User: The target is an S-protein homolog from rosids, possibly a single domain of it: MTTRSLWFLTMFLLVLSRCEGWMFPKTQTVNVTNVLGLDLTVHCKSKDDDLGVKLLHHNGYFTFRFKPNFVDNTLFYCSFAWKNNFHWFDIYSVQRDDDKCDDNYCSWIVQPLGPCMWNKDKKIFNDCFPWNKA

The starting antibody Fv, numbered sequentially along each chain, is: VH: QVQLQQPGTDLVKPGASVKLSCKASGYTFTDYSIHWVKQRPGQGLEWIGNIFPHNGKSNQNEKFKNKATLTVDKSSSTAYMHLSSLTSEDSAVYYCAIITGDSDYWGQGTTLTVSS VL: DIVMTQSQKFMSTSVGDRVSVTCKASQNIEEAVAWYQQKPGQSPKALIYSADSRHSGVPDRFTGSGSGTDFTLTISDVQSEDLTEYFCEQVYIITTTFGGGTKLEIK

The predicted pose of the binder on its target:
């Protein structure tokens, strides 16, 4: 095996390793924590799944796991209700979140203006999003 | 019954470090975040940060980001706050607290004295 | 940072009176305010969350009100044990802040 052939084989294997993540996706975990100081009702769904209604007391949380589908662009969308507030948010979107989660663990806190994701590089919940528009 | 147990006092020298503890009992430790609050004598309340025991992630007041480090030990149901490079301005009562929906529970506070 | 201002550090009142403690936020925080009571030598105790909701076991004489930037804790029929210190707290963002405190004293 020549030095050039080894280099091409190495580059080919690196490309295949990258593509393997798209064909055989790793399980993602999404964690949602209520920091509103009052009860929060959350109802999450995807194309294929209804995760049911969750009542979260202050600092309460729920967690769910799935394998994303990059062909169908896996999407989990949720309603969030507290007191006189009702909002929608896409808690997981393959296009937005594919490389943002910390070791396949996507952590969110729910604040009044919108949820914030854990920033794995800065080690703080500062990746904040507005609620979806109705 | 929910309890948060803190040592009553700790006396340390300037420049040292200390690890303050908050032992929880009477509830599922991972259900609620633990908040830390500072109160200097004759002064108001200052939020230091919180930690979520279920995932070990925390938020901190930027004023304390180089002063305080928050950790938990799930096996002992204990939260810790490490304070470094102590000065006289760190002399205060330090509380841990949880909020469980419509109730709150506070430790008795640890009085930290930083003195030569 | 969101600054919470309690402009009156001390207020005088009498047992049986109605007194209002005020708190002003440096920006619109909707209803994301909590109120605490602290007696000398004791830990704080939560009274009000979400501007107007009482914590469990808090007497009906404590009421919270306000929205946006201006918030009020009202104590009706003041009792002798109510003559202590009160703090507001913004909980709008995770980096919460307290007001400077208001101490109720006997007139």
């Amino acid at each position: 095996m020549t030095t050039r052939s080894l280099w091409f084989l190495t580059m080919f294997l690196l490309v295949l390793s990258r593509c393997e993540g798209w064909m055989f996706p790793k399980t993602q975990t999404v964690n949602v924590t209520n920091v509103l100081g009052l009860d929060l009702t959350v109802h999450c769904k995807s194309k294929d799944d209804d995760l049911g209604v969750k009542l979260l007391h202050h600092n309460g949380y729920f967690t769910f796991r799935f394998k994303p589908n990059f062909v169908d662009n896996t999407l989990f969308y949720c309603s969030f209700a507290w007191k006189n507030n009702f909002h929608w948010f896409d808690i997981y979107s393959v296009q937005r979140d594919d490389d943002k989660c910390d070791d396949n663990y996507c952590s969110w806190i729910v604040q009044p203006l919108g949820p914030c994701m854990w920033n794995k590089d800065k080690k703080i919940f500062n990746d904040c999003f507005p609620w979806n528009k109705a | 019954q929910v309890q948060l147990q803190q040592p009553g006092t700790d006396l340390v020298k300037p420049g040292a470090s200390v690890k303050l503890s908050c032992k929880a009992s009477g509830y599922t430790f991972t259900d609620y975040s633990i908040h830390w609050v500072k109160q200097r004598p004759g002064q108001g309340l200052e939020w230091i940060g919180n930690i979520f025991p279920h995932n070990g992630k925390s938020n901190q007041n930027e004023k304390f980001k180089n002063k305080a480090t928050l950790t938990v030990d799930k096996s002992s149901s204990t939260a810790y706050m490490h304070l470094s490079s102590l000065t006289s301005e760190d002399s205060a009562v330090y509380y841990c607290a949880i909020i469980t929906g419509d109730s709150d529970y506070w430790g008795q506070g640890t009085t930290l004295t930083v003195s030569s | 940072d969101i600054v919470m201002t309690q402009s009156q550090k001390f207020m005088s009142t009498s047992v049986g009176d109605r007194v209002s403690v005020t708190c002003k936020a440096s920006q619109n925080i909707e209803e994301a305010v909590a109120w605490y009571q602290q007696k000398p030598g004791q830990s704080p105790k939560a009274l009000i969350y979400s501007a107007d909701s009482r914590h469990s076991g808090v007497p009906d004489r404590f009421t919270g009100s306000g929205s946006g930037t201006d918030f009020t804790l009202t104590i009706s029929d003041v009792q002798s044990e109510d003559l202590t210190e009160y703090f507001c707290e913004q909980v709008y963002i995770i980096t919460t802040t307290f007001g400077g405190g208001t101490k109720l004293e006997i007139k």

Expert: Every structure and outcome here is a computed prediction, with no lab measurement behind it.

User: Which direction does affinity move with heavy H54M/light I93L?

Expert: Sharply downward, by prediction. Heavy H54, in CDR-H2, hydrogen bonds to target N31 and T33 and rests against target Y61, while light I93, in CDR-L3, only grazes target Q111. Methionine lacks histidine's polar ring, which may explain the drop. However, the variant cannot be placed reliably on the target, and neither mutation is tested alone. The starting design remains the incumbent.

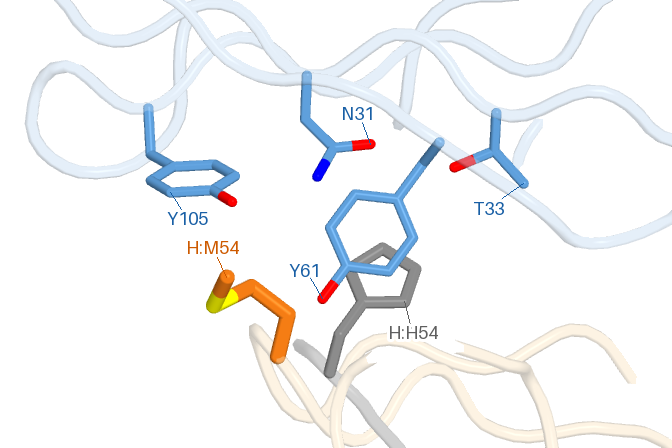
Heavy H54M near target N31, T33, Y61 and Y105, with the old side chain gray, the new one orange and target residues blue. Here and below, any dashes link polar atoms that lie close in one sampled model; the text goes by what most predictions agree on, which may be fewer bonds.

User: I'm thinking about heavy N59R/light Y92F. Worth it?

Expert: Probably not; binding is predicted to fall steeply. Heavy N59, in CDR-H2, has only a glancing contact with target F125, and light Y92, in CDR-L3, lies against target P112 and L113. Arginine adds length and charge, and phenylalanine removes a hydroxyl. With no trustworthy model of the new complex, the contacts cannot say which matters. Both mutations are dropped.

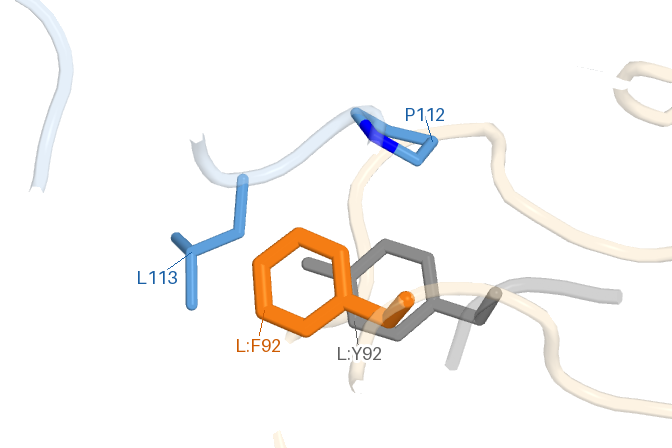
Light Y92F beside target P112 and L113.

User: Does heavy I99T improve complementarity at the interface?

Expert: Yes, predicted binding improves. In CDR-H3, heavy I99 leans on target H58, whereas the smaller, polar threonine just brushes target N59.

The likelier benefit lies elsewhere. Light E30 gains hydrogen bonds to target W82 and N85, and the light V91 backbone bonds to that of target G37. In exchange, target N59 loses its contact with heavy Y32 and its hydrogen bond to heavy S33, and light Y49 leaves target L38. The smaller side chain may let the Fv settle differently. This variant becomes the incumbent.

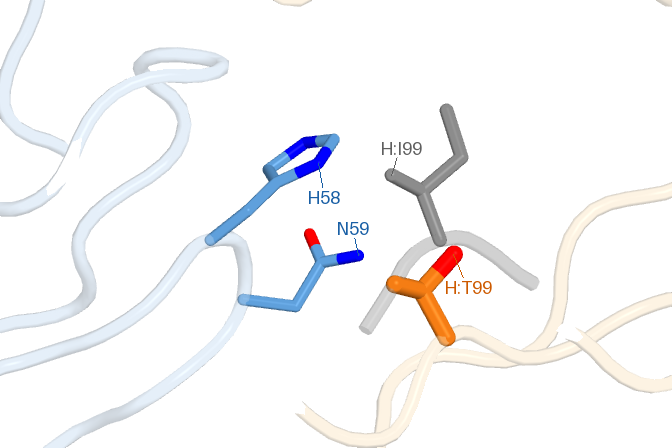
Heavy I99T with target H58 and N59.

User: True or false: heavy N55Q/light I93G strengthens binding.

Expert: True, modelled binding improves. Heavy Q55, in CDR-H2, keeps the asparagine's contact with target Y105 and, being one methylene longer, reaches a hydrogen bond with target S107. Light G93 gives up the isoleucine's packing against target P112 but forms a backbone-to-backbone hydrogen bond with target V35, perhaps because glycine lets the loop approach more closely.

Heavy H35 also gains a hydrogen bond to target N59, and light I94 a contact with target I109. The credit cannot be divided, and both mutations are carried forward.

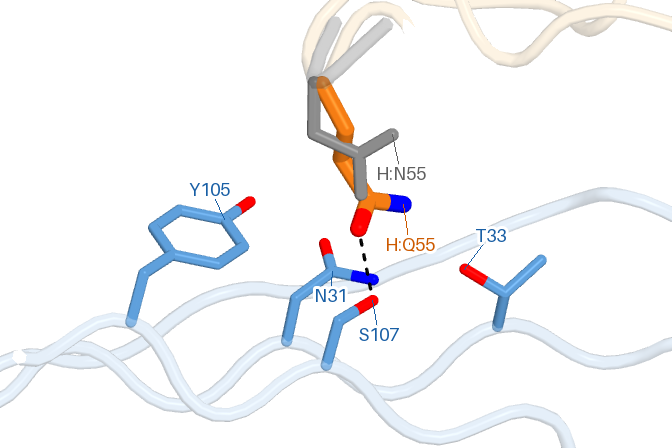
Heavy N55Q among target N31, T33, Y105 and S107.

User: Weaker or stronger: the binder with light E30Q/Y92F?

Expert: Much weaker, in the prediction. Light E30, in CDR-L1, sits against target L38 and hydrogen bonds to target W82 and N85; glutamine keeps only the W82 bond. Light F92 meets target P112 just as the tyrosine does. Further off, heavy F52 leaves target I109, light A32 leaves target G37, and light I94 loses its backbone bond to target Q111.

A carboxylate may suit the two target donors better than an amide does. Yet light Y92F also appears in an earlier steep loss, so the missing hydroxyl could matter too. The incumbent stays.

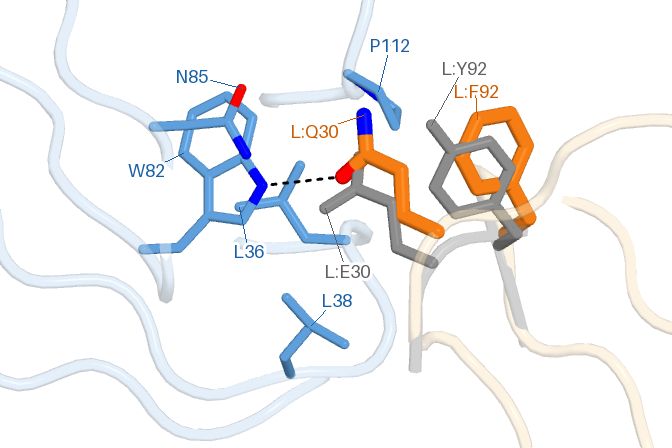
Light E30Q/Y92F with target L36, L38, W82, N85 and P112.

User: Which way does affinity go with light V91N?

Expert: Downward, as computed. Light V91, in CDR-L3, nestles against target G37 and H58. Asparagine preserves the backbone bond to G37 and the H58 contact but stops packing against G37. Heavy K57 gains a hydrogen bond to target S107, while light I94 loses its bond to target Q111. A polar amide probably fits this spot less well than a compact hydrocarbon, so valine is retained.

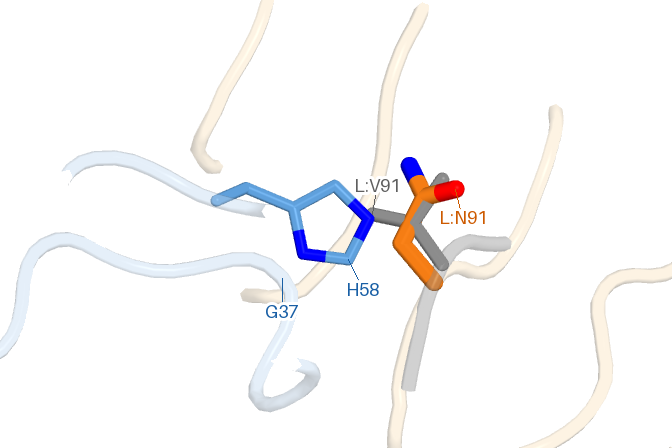
Light V91N next to target G37 and H58.

User: Is heavy S33Q/light S50R worth making?

Expert: Probably not; weaker binding is expected. Heavy Q33, in CDR-H1, adds a hydrogen bond to the serine's contact with target N59. Light S50, in CDR-L2, only skims target G37 and L38, whereas arginine lies along L38 and forms a salt bridge with target D39.

Nearby, heavy H54 trades its bond to target N31 for one to target Y105, and heavy K57 bonds to target S107. The bonds from heavy H35 to target N59 and from light I94 to target Q111 disappear. The larger side chains may displace as much as they add, though the contacts do not clearly explain the loss. Neither is kept.

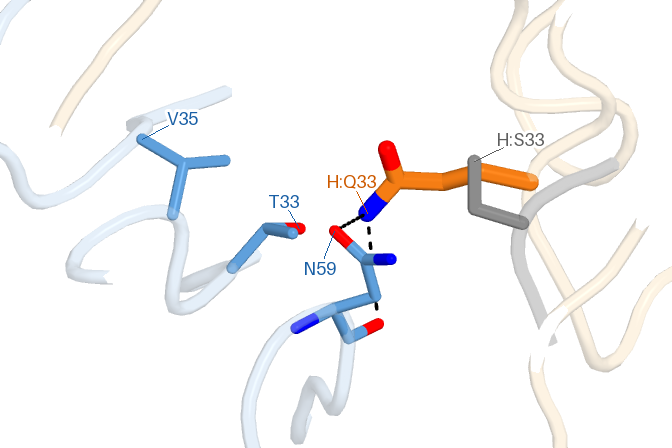
Heavy S33Q near target T33, V35 and N59.

User: Does heavy H35D/T100Q make the surfaces fit better?

Expert: Yes, binding is predicted to improve. In CDR-H1, heavy H35 hydrogen bonds to target N59, while aspartate makes no lasting target contact. In CDR-H3 the reverse happens: heavy T100 has no stable contact, but glutamine reaches target N59.

That same target residue gains a hydrogen bond from heavy S33 and packing from heavy F52, so the pair may help the heavy loops close around it. Light I94 loses its bond to target Q111 here too, which suggests that this bond alone does not explain the earlier losses. Both mutations join the incumbent.

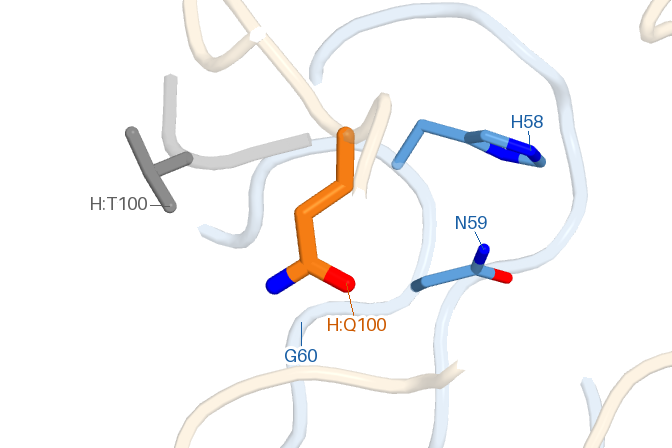
Heavy T100Q with target H58, N59 and G60, the old binder laid onto the new pose.

User: True or false: light A32S tightens binding.

Expert: False; predicted binding gets weaker. The methyl of light A32, in CDR-L1, fits against target G37 and L38. Serine replaces that packing with a hydrogen bond to the target L36 backbone. Light E30 also slips off target L38, and heavy Q100 off target N59. This target loop seems to reward snug nonpolar contact more than an added hydroxyl, and alanine stays.

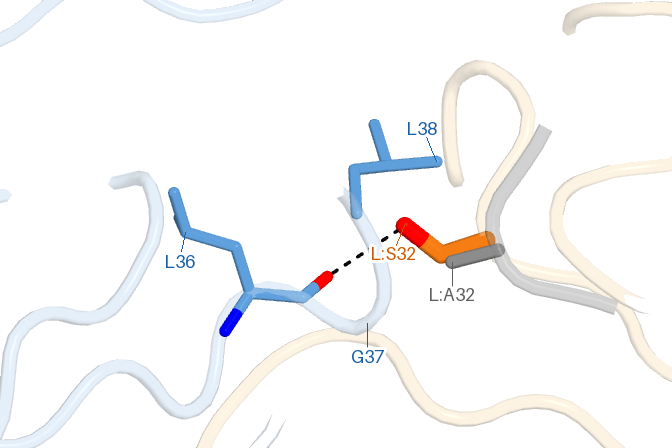
Light A32S beside target L36, G37 and L38.

User: Weaker or stronger with heavy G101K?

Expert: Neither; computed binding is about the same. Heavy G101, in CDR-H3, scarcely reaches target H57 and H58. Lysine settles against H57, but heavy F52 and Q100 both lose contact with target N59. These changes may cancel, or each may count for little. The incumbent keeps its glycine.

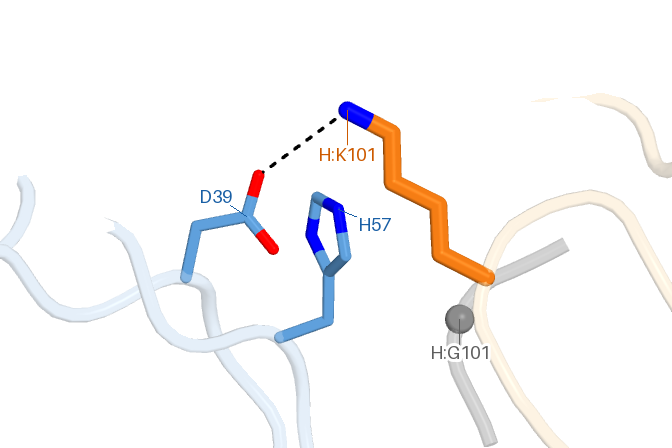
Heavy G101K with target D39 and H57.

User: Where does affinity move with heavy Q100N?

Expert: Nowhere much, according to the prediction. The shorter amide loses the glutamine's contact with target N59 and finds no steady replacement. Heavy F52 also leaves that residue, while light I94 regains its backbone bond to target Q111. The packing of heavy Q100 therefore looks dispensable, and may not be why heavy H35D/T100Q helps. The incumbent is unchanged.

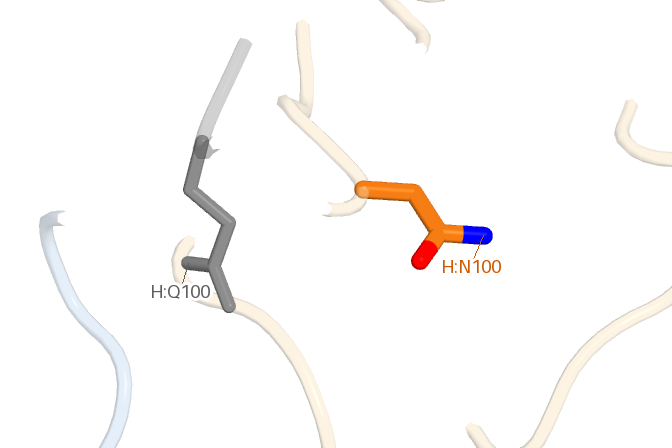
Heavy Q100N, the old binder laid onto the new pose, with no target residue close enough to draw.

User: How about light E31H/V91I? Worth it?

Expert: Probably not; a large drop in binding is predicted. Light H31, in CDR-L1, touches target K83 as the glutamate does, but removes a negative charge beside that lysine. Light I91 keeps the valine's backbone bond and packing with target G37 yet loses target H58. Light E30 also parts from target L38, and heavy F52 and Q100 from target N59.

Lost charge attraction, extra bulk at light 91, or both could be responsible. The variant is set aside.

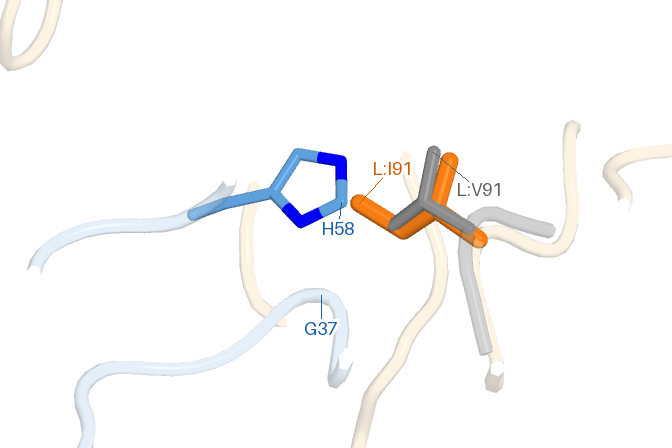
Light V91I alongside target G37 and H58.

User: Does heavy H54D/light E30L improve complementarity?

Expert: No, modelled binding worsens greatly. Heavy D54 stays against target Y61 but exchanges the histidine's hydrogen bond to target N31 for one to target Y105. Light L30 cannot make the glutamate's bonds to target W82 and N85; it also leaves target L38 and merely grazes target P112.

Light S50 picks up contacts with target L38 and K83, but light A32 loses target G37, and heavy F52 and Q100 lose target N59. Both mutations remove specific polar contacts, so either could drive the loss. The incumbent stands.

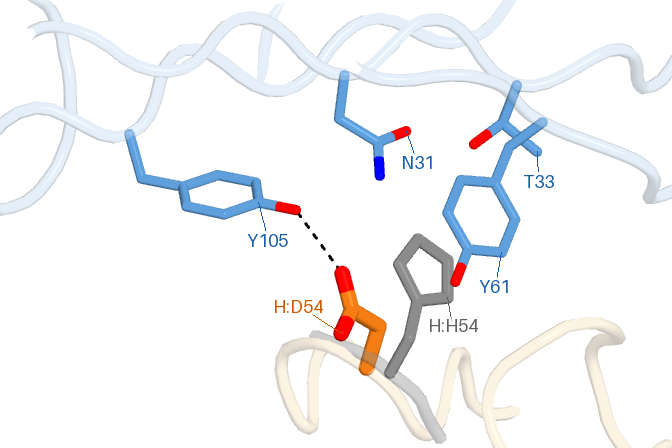
Heavy H54D among target N31, T33, Y61 and Y105.

User: True or false: heavy Q55N/light V91P strengthens binding.

Expert: False; expected binding is essentially unchanged. Back to asparagine, heavy 55 still lies against target Y105 and hydrogen bonds to target N31 in place of S107. Light P91 reproduces the valine's packing with target G37 and H58 as well as its backbone bond to G37. Proline has no backbone NH, so its carbonyl presumably accepts that bond.

Both substitutions appear tolerated, although opposing effects could be cancelling. Neither is adopted.

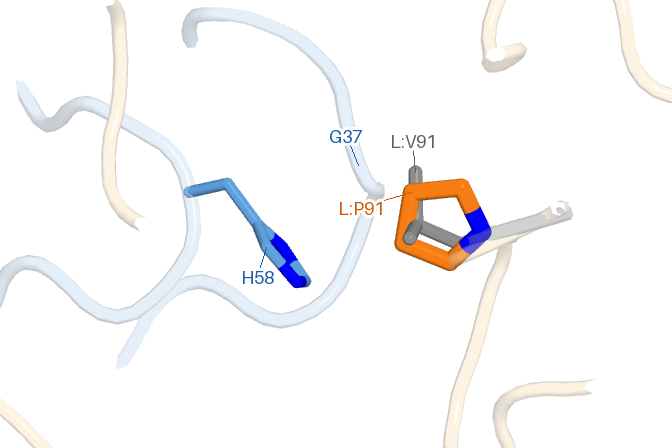
Light V91P with target G37 and H58.

User: Weaker or stronger: the binder with heavy F52T/H54Y?

Expert: Far weaker, by prediction. In CDR-H2, heavy F52 covers target T33 and N59, while heavy H54 bonds to target N31 and touches target Y61. Threonine removes a broad aromatic surface, and tyrosine puts a larger ring where histidine fits. Either might unsettle the loop against the target's strands, but no dependable bound arrangement emerges to show how. The incumbent is retained.

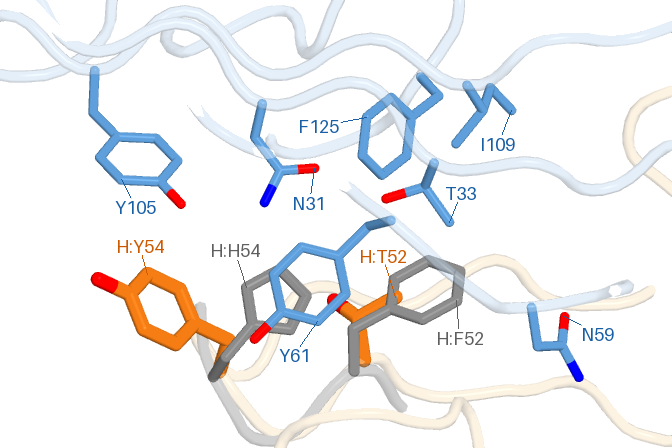
Heavy F52T/H54Y with target N31, T33, N59, Y61, Y105, I109 and F125.

User: Which design is best overall?

Expert: The one carrying heavy H35D/N55Q/I99T/T100Q and light I93G. It is predicted to bind far better than the start, and its interface is modelled with confidence.

Its sequence is: VH: QVQLQQPGTDLVKPGASVKLSCKASGYTFTDYSIDWVKQRPGQGLEWIGNIFPHQGKSNQNEKFKNKATLTVDKSSSTAYMHLSSLTSEDSAVYYCAITQGDSDYWGQGTTLTVSS VL: DIVMTQSQKFMSTSVGDRVSVTCKASQNIEEAVAWYQQKPGQSPKALIYSADSRHSGVPDRFTGSGSGTDFTLTISDVQSEDLTEYFCEQVYGITTTFGGGTKLEIK

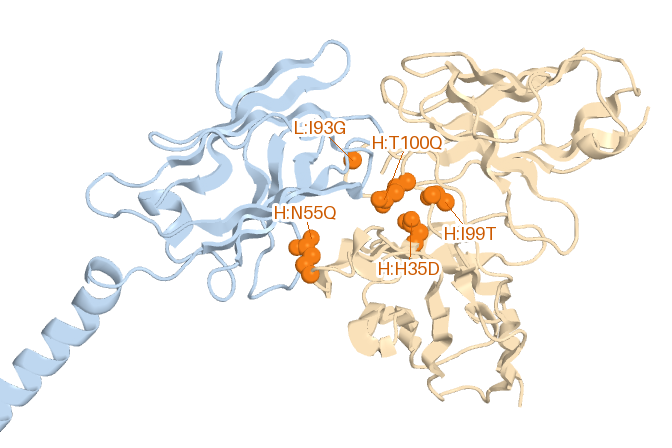
The whole final complex, target pale blue and binder pale orange, with side chains that differ from the start as orange spheres.

User: What does this target want from a binder?

Expert: Along the target's strands, the predictions favor a CDR-H2 that combines rings with polar groups: heavy F52 against target T33, heavy H54 at target N31 and Y61, an amide at heavy 55 against target Y105, and heavy K57 along target S107, W118 and F125. Around target N59, they favor a small heavy S33, threonine over isoleucine at heavy 99, and heavy D35 together with either amide at heavy 100.

Along the target loop from V35 to L38, they favor close backbone pairing and compact side chains: light G93, light A32, and valine or possibly proline at light 91. Beside these, light E30 bonds to target W82 and N85, light E31 sits by target K83, light Y92 covers target P112, and light I94 meets target I109 and Q111.

The predictions disfavor the polar substitutions light A32S and V91N. They also caution against replacing heavy F52 or H54, or light E30, E31 or Y92, although that evidence comes entirely from paired mutations. An added hydrogen bond or salt bridge is not enough to improve predicted binding, so it should be weighed against the contacts it displaces.